# Shaping a minibinder against ATG12

The target was ATG12, a ubiquitin-like protein involved in autophagy: MSDCLTHSYIYIDVLLKAVGDTPIMKTKKWSVEKGRTVQSLSQFISRFLKMEANEQLFIYVNQSFSPSPDQEVGVLFECFGSDGKLVLHYCKSQAWG

The starting design was a minibinder of 82 residues: DEEEEAAGDTAEDRELDAFVSEYLRAMAPSLSAADKREIKRKARIYNRFLRRGDYRRARRLLRRLRGKPYYRVMRSIANILQ

A model of the two together, with the target as the first chain:
């Protein structure tokens, strides 16, 4: 009986890319549990970048569309992932829409 | 590796602990409390090697964790700290 609680099976790798004049993170690849939402990721990135309370962080798949904040990253990975990772772009303002 | 864990609490160490705790809560909530404690301890040691420029010991510490259930999370944290 295989238990699906093996550590590697419940994570995806997210590759984060800055857009425009958004600060570039030193590391671009992060392991995230599949059940985390876009909102959870955005909130963590905002804190990591030390953004002000009046600043907003936007997340995009391939600079093409912005997923719902409630969207689970595991589902995005299944739909848009490649080579074991999900590429997401982030920016602080007026991104492609 | 363990010989470095006795170093005192600097502001950088406290900032690191806060970051790691927040990361684990946000991105890896399914880890056990014991694993989270191990990650915090190892991340502090890893970061100290980085600050001293001892990149060989930092990489060796990370390689030695490959068998642990929390390895993938620790690798991610290590990449962020670089």
């Amino acid at each position: 009986m295989s238990d699906c609680l093996t550590h590697s099976y419940i994570y995806i790798d997210v590759l984060l890319k800055a857009v425009g004049d958004t600060p570039i993170m030193k590391t671009k690849k992060w392991s995230v549990e599949k059940g985390r939402t876009v909102q959870s990721l955005s909130q963590f990135i905002s804190r990591f970048l030390k953004m002000e309370a009046n600043e907003q962080l936007f997340i995009y798949v391939n600079q093409s569309f912005s997923p719902s904040p409630d969207q689970e990253v595991g589902v995005l990975f299944e739909c848009f992932g490649s080579d074991g990772k999900l590429v997401l772009h982030y920016c602080k303002s007026q991104a492609w829409g | 590796d363990e010989e470095e864990e006795a170093a005192g609490d600097t502001a950088e160490d406290r900032e690191l602990d806060a970051f790691v705790s927040e990361y684990l809560r946000a991105m890896a909530p399914s880890l056990s409390a014991a694993d989270k404690r191990e990650i915090k301890r190892k991340a502090r040691i890893y970061n100290r090697f980085l600050r001293r420029g001892d990149y060989r010991r930092a990489r060796r510490l990370l390689r030695r964790l490959r068998g642990k259930p929390y390895y993938r999370v620790m690798r991610s944290i290590a990449n962020i700290l670089q």

The site on ATG12 combined an aromatic patch (W30, F44 and F48) with a strand offering backbone hydrogen bonds at S31 and E33. Target Y11 lay on another strand, and charged target residues, including D13, R36 and R47, lined the site. The binder met this surface mainly with helix 2, the loop after it, and helix 5.

All structures and binding effects described here were predicted by computer, and none was measured in a laboratory. A script chose the mutations and built each candidate on the current lead, the best design up to that point.

## The loop after helix 2

F19→I and P29→H, applied to the starting design, yielded a binder predicted to be looser. Binder F19 had rested against target F44 and F48, and binder P29 against target E33 and R36. The candidate could not be placed reliably on ATG12, so its contacts were unknown. Losing either the aromatic ring or proline's rigidity may have hurt.

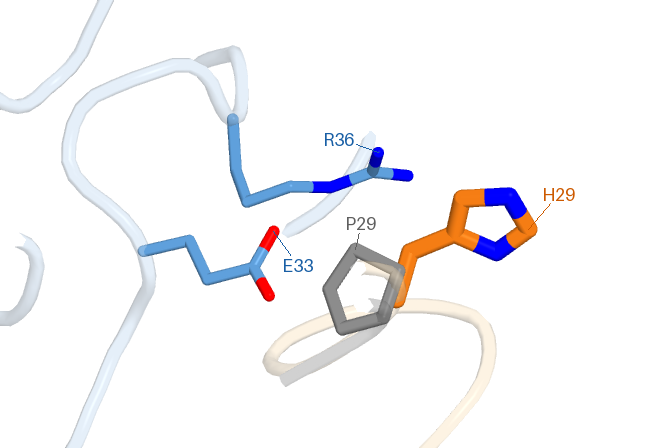
P29→H near target E33 and R36, with the old side chain in gray, the new one in orange and target residues in blue. In every panel, a dashed line is a polar contact in that particular model; the text follows the consensus of the predictions, so the two can differ.

According to the prediction, A28→G made the binder far worse at holding the target. The alanine had touched target Y11, and with glycine the position of the binder became uncertain. Glycine removes a methyl group and frees the backbone, so the loop may have lost both a small hydrophobic contact and some of its shape.

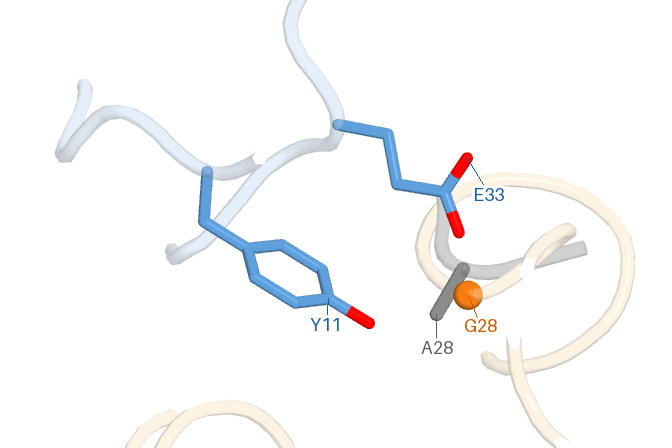
A28→G, overlaid on the earlier design's pose, with target Y11 and E33.

In terms of computed binding, A28→N with N79→Y was a large step backward. Binder A28 had met target Y11, while binder N79 had made a backbone hydrogen bond to target T27. No dependable complex emerged. A polar amide beside the target's ring or a bulky tyrosine on helix 5 could have been responsible.

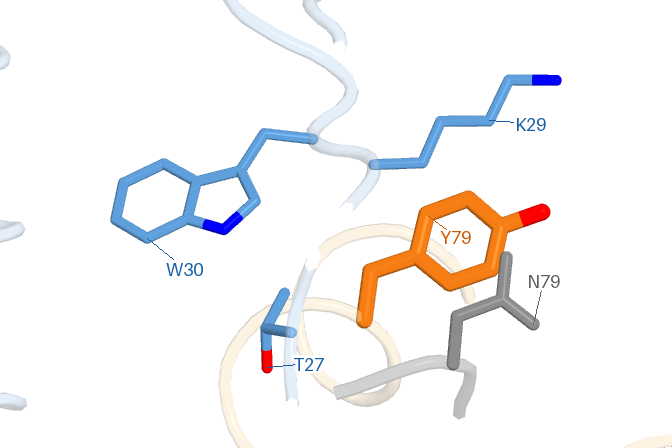
N79→Y with target T27, K29 and W30.

The modelled grip of the candidate carrying A28→V and N79→L neither tightened nor loosened. Valine kept the contact with target Y11 and also reached target E33. Leucine preserved the hydrogen bond to target T27, which used the binder's backbone. Taken with the glycine and asparagine results, this suggested that binder position 28 suited a small nonpolar side chain. The starting design remained the current lead.

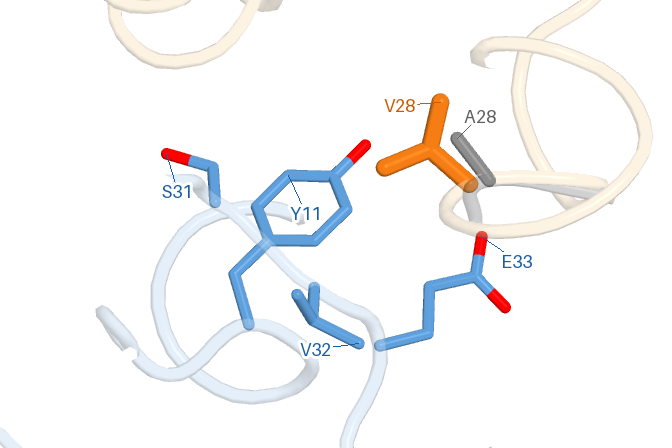
A28→V with target Y11, S31, V32 and E33.

## The helices along the aromatic patch

The candidate with I39→V and I80→M was predicted to be far better able to bind the target, and it became the current lead. Binder position 39, in helix 3, made no lasting contact with ATG12 before or after. Methionine at binder position 80 met target T27, W30 and F48, just as isoleucine had. Elsewhere, binder A26 gained a backbone hydrogen bond to target R36, and binder S76 settled against target W30. Flexible, unbranched methionine may have fitted the aromatic rings better, or valine may have adjusted how the binder's helices sat together. Neither mutation was tested alone.

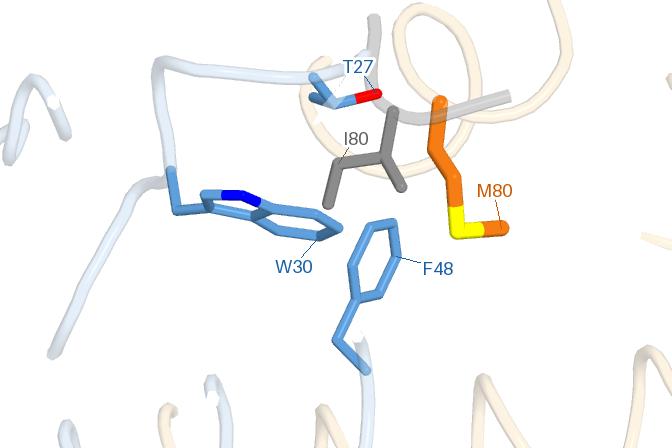
I80→M with target T27, W30 and F48.

E22→W and R25→A, applied to this new lead, yielded a much looser binder in the prediction. Binder E22 had formed a salt bridge with target R47, whereas binder R25 had only grazed target R36. The new arrangement was too uncertain to interpret, but tryptophan cannot supply glutamate's negative charge, making the lost ion pair a plausible cause.

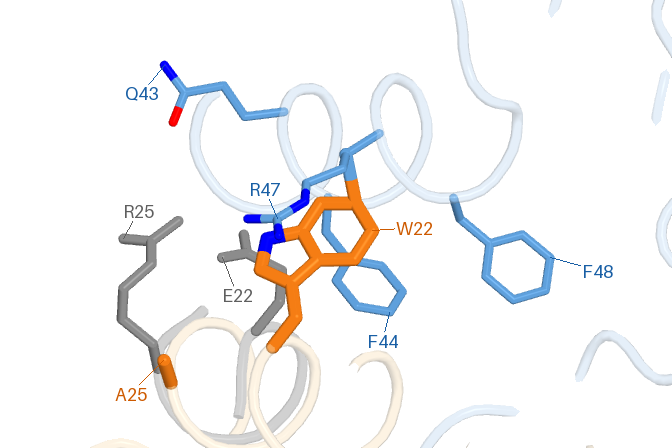
E22→W and R25→A with target Q43, F44, R47 and F48.

According to the model, Y23→M, R72→W and N79→F made the binder far worse at holding ATG12. Binder Y23 had lain against target W30 and F44 while hydrogen bonding to the backbone of target S31. Binder R72 had contacted target S8 and Y11 and paired with target D13, and binder N79 by now only brushed target T27. No clear binding mode remained. The mutations removed a hydroxyl and a positive charge, and extra hydrophobic surface apparently could not substitute.

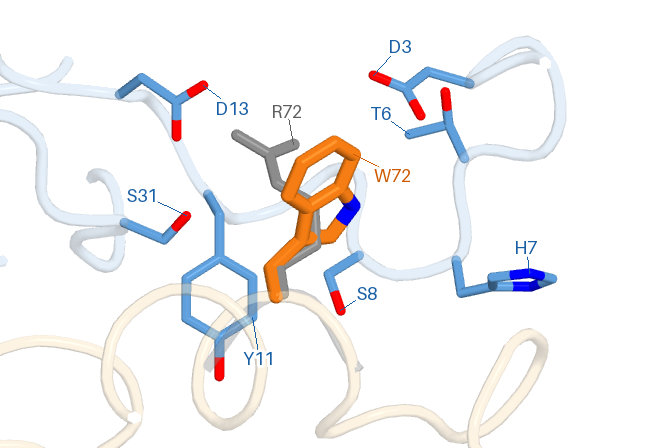
R72→W, overlaid on the earlier design's pose, with target residues including S8, Y11, D13 and S31.

For predicted binding, A26→G, M80→I and Q82→L together were a large step back from the current lead. Binder A26 had touched target F44, and the backbones of binder A26 and Q82 had hydrogen bonded to target R36 and K26, respectively. Binder M80 had covered target T27, W30 and F48. The replacement contacts could not be determined. Glycine may have weakened helix 2, and with other changes present, the return to isoleucine did not isolate methionine's value.

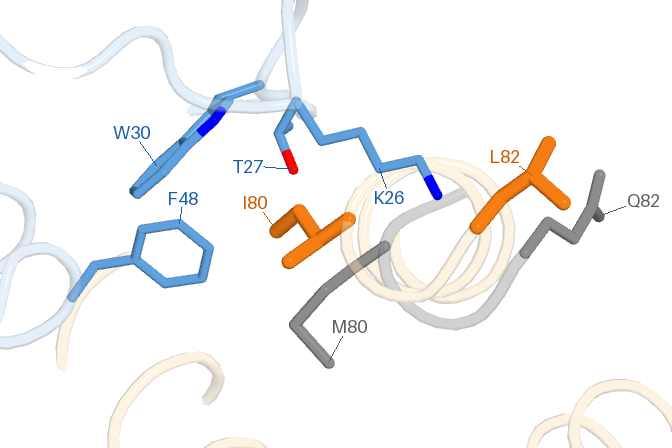
M80→I and Q82→L with target K26, T27, W30 and F48.

## The loops and the binder's tail

With P29→E and V73→G, the computed grip loosened sharply. Binder P29 had leaned on target E33 and R36, and binder V73 on target Y11. The model offered no trustworthy placement. Glutamate may have been repelled by target E33, while glycine would have removed a hydrophobic contact and could have destabilized helix 5.

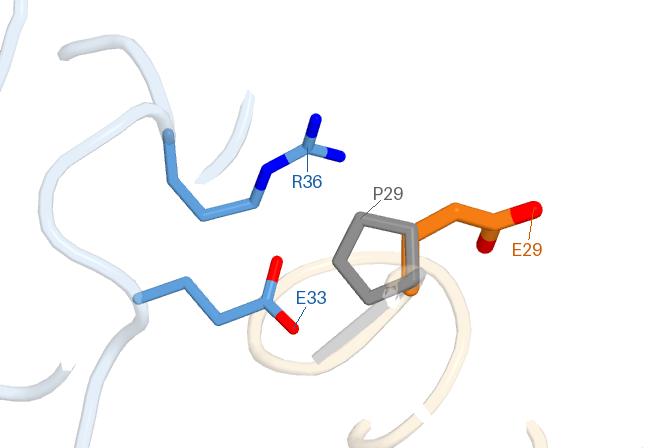
P29→E with target E33 and R36.

Q82→R alone was expected to leave the binder far less able to bind ATG12. The terminal residue kept its backbone hydrogen bond to target K26. Binder S76 traded its contact with target W30 for a hydrogen bond to target S31, and binder E22 and M27 gained contacts with target F44 and W30, respectively. Arginine near a lysine might have been unfavorable, but the contacts did not explain so large a loss.

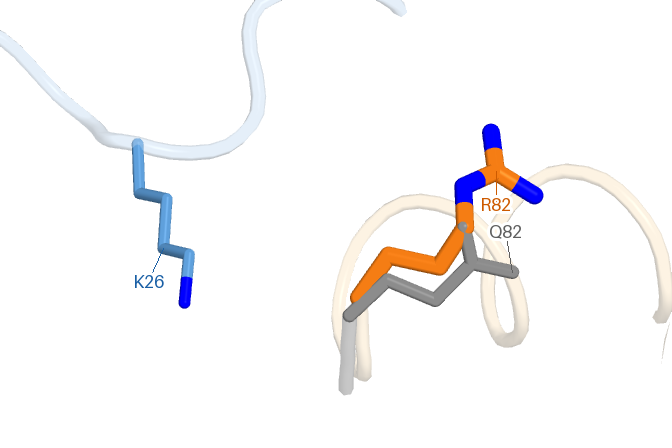
Q82→R with target K26.

R66→W and R75→W, applied to the current lead, yielded a far looser modelled binder. These binder arginines had only skimmed target H7 and D13, respectively, yet the candidate found no convincing position on ATG12. Such light contacts explained little, although exchanging two charges for large rings could have disturbed the binder itself.

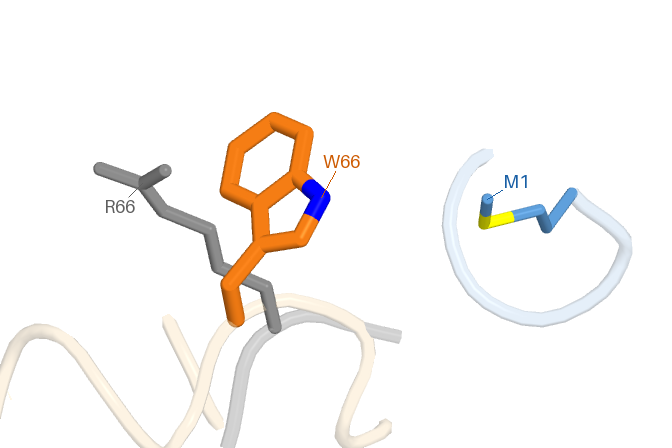
R66→W with target M1.

By the prediction, M27→Y, R66→V and P69→T made the binder much worse at holding the target. Binder M27 had nestled among target V32, L41 and F44, with its backbone hydrogen bonded to that of target E33. Binder R66 and P69 had made only glancing contacts with target H7 and Y11, respectively. The new complex was unresolved, but a rigid tyrosine may have been too broad for the space methionine filled.

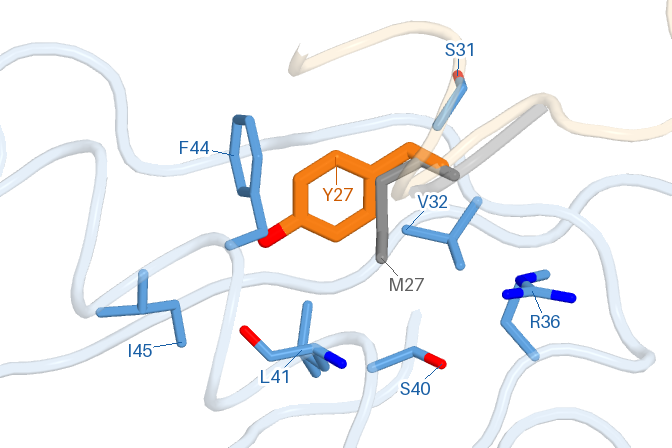
M27→Y, overlaid on the earlier design's pose, with target residues including V32, S40, L41 and F44.

## Helix 2 and the interface margins

In terms of predicted binding, F19→E was an improvement, and this candidate became the current lead. Although binder F19 had touched the aromatic patch in the starting design, it had no persistent target contact by this stage, and neither did glutamate. Binder S76 gained a hydrogen bond to target S31. A negative charge may have complemented nearby target K50 at a distance, but no salt bridge appeared.

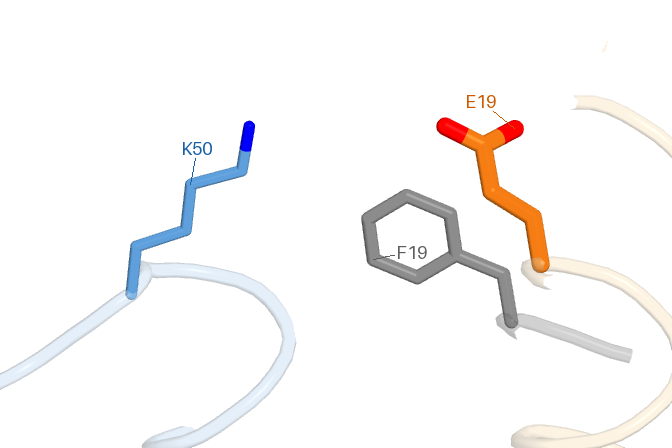
F19→E with target K50.

The modelled grip of the T10→S candidate stayed about the same, and the mutation was not kept. Neither threonine nor serine at this binder loop position engaged ATG12, consistent with a mild change away from the site. Binder S76 lost its new hydrogen bond to target S31, suggesting that this bond alone was not decisive.

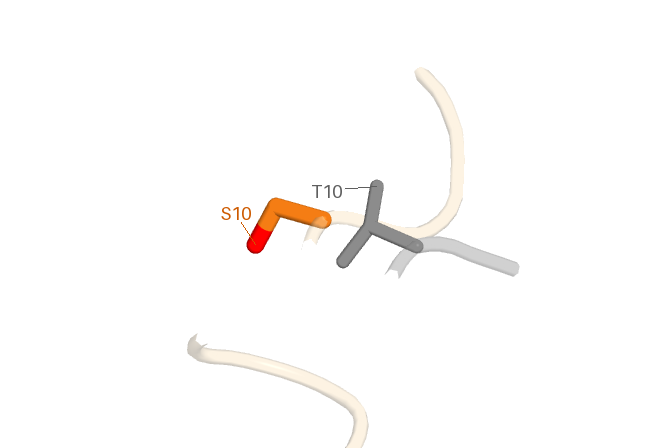
T10→S, with no target residue close enough to be drawn.

E22→D, G67→I and P69→N were expected to leave the binder less able to bind the target. Aspartate kept the charge at binder position 22 but lost the salt bridge to target R47, probably because it was shorter. Asparagine barely reached target H7, where proline had rested, and binder position 67 stayed out of regular contact. Binder M27 also lost contact with target S40, and binder S76 a hydrogen bond to target S31.

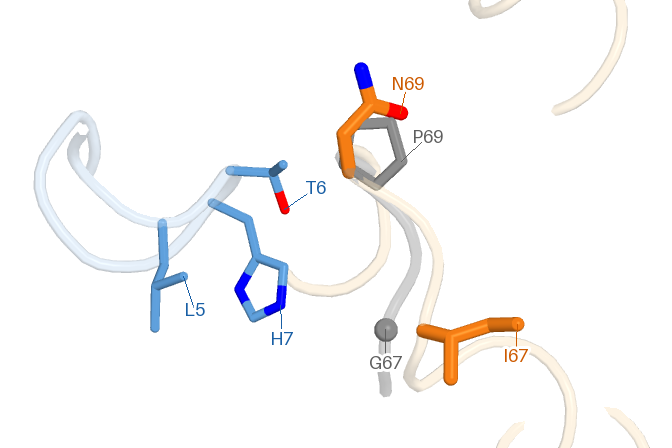
P69→N and G67→I with target L5, T6 and H7.

I77→L, applied to the current lead, yielded a binder computed to be looser. Neither side chain made sustained contact with ATG12, but neighboring binder S76 went from hydrogen bonding with target S31 to simply lying against it. The altered branching may have shifted helix 5, an indirect effect that the contacts could not establish.

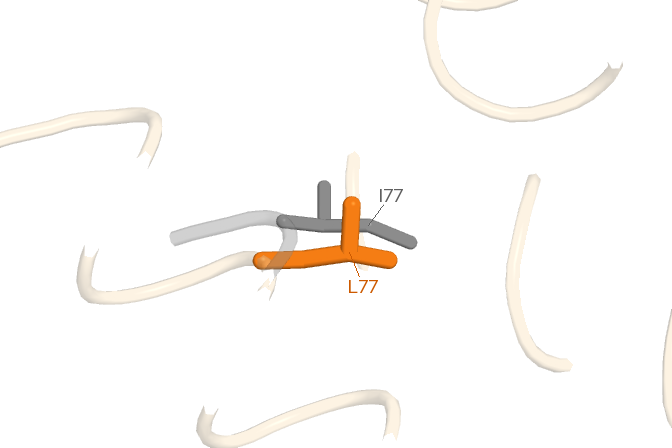
I77→L, with no target residue near enough to show.

According to the prediction, A26→L, E38→R and Q82→R made the binder better at holding the target, and all were carried forward. Leucine retained the backbone hydrogen bond to target R36 and the contact with target F44, and it also reached target Q43. Binder position 38 remained off the interface, while binder position 82 lost its hydrogen bond to target K26. Leucine's larger surface was a plausible contributor, but it was not tested alone. Since Q82→R had fared badly by itself, its cost was apparently outweighed or depended on its surroundings.

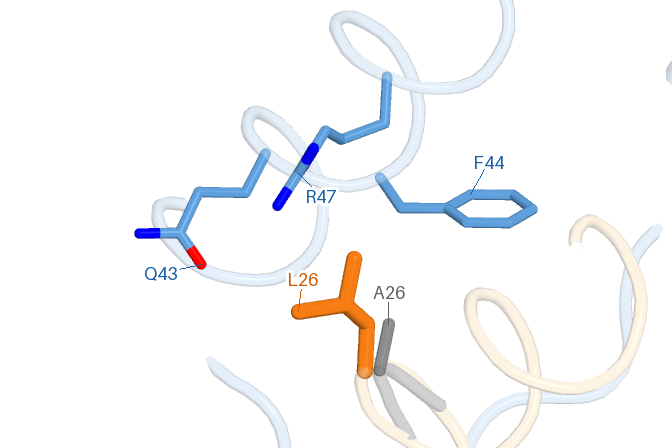
A26→L with target Q43, F44 and R47.

## The whole interface

That candidate was the best overall, with a confidently modelled interface and far better predicted binding than the start. It carried F19→E, A26→L, E38→R, I39→V, I80→M and Q82→R.

Its sequence was: DEEEEAAGDTAEDRELDAEVSEYLRLMAPSLSAADKRRVKRKARIYNRFLRRGDYRRARRLLRRLRGKPYYRVMRSIANMLR

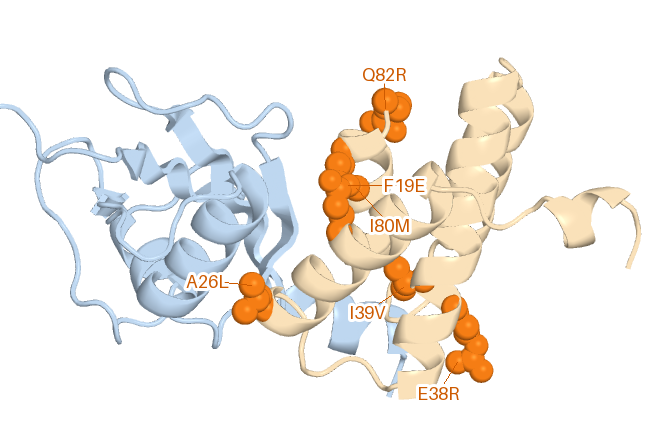
The final complex, with ATG12 in pale blue, the binder in pale orange and side chains that differ from the start as orange spheres.

## What ATG12 wanted from a binder

The predictions favored hydrophobic side chains fitted around the target's aromatic patch. In the best design, binder Y23 met target W30 and F44, binder L26 and M27 flanked target F44, and binder M80 covered target W30 and F48. Small nonpolar residues at binder positions 28 and 73 met target Y11, with the clearest evidence at position 28.

Around this core, the favored designs kept specific polar partners: binder E22 with the reach to pair with target R47, binder R72 opposite target D13, and hydrogen bonds from binder Y23, M27, S30 and S76 to the target's strand at S31 and E33. Once binder position 19 had left the interface, glutamate was preferred to phenylalanine.

The predictions disfavored candidates that put glycine at binder positions 26, 28 or 73, replaced binder P29, or introduced large aromatics in place of charged residues or binder M27. Most of those warnings came from combined mutations, so they were less certain for any one position. Even binder I77, outside the interface, was predicted to work better as isoleucine than as leucine.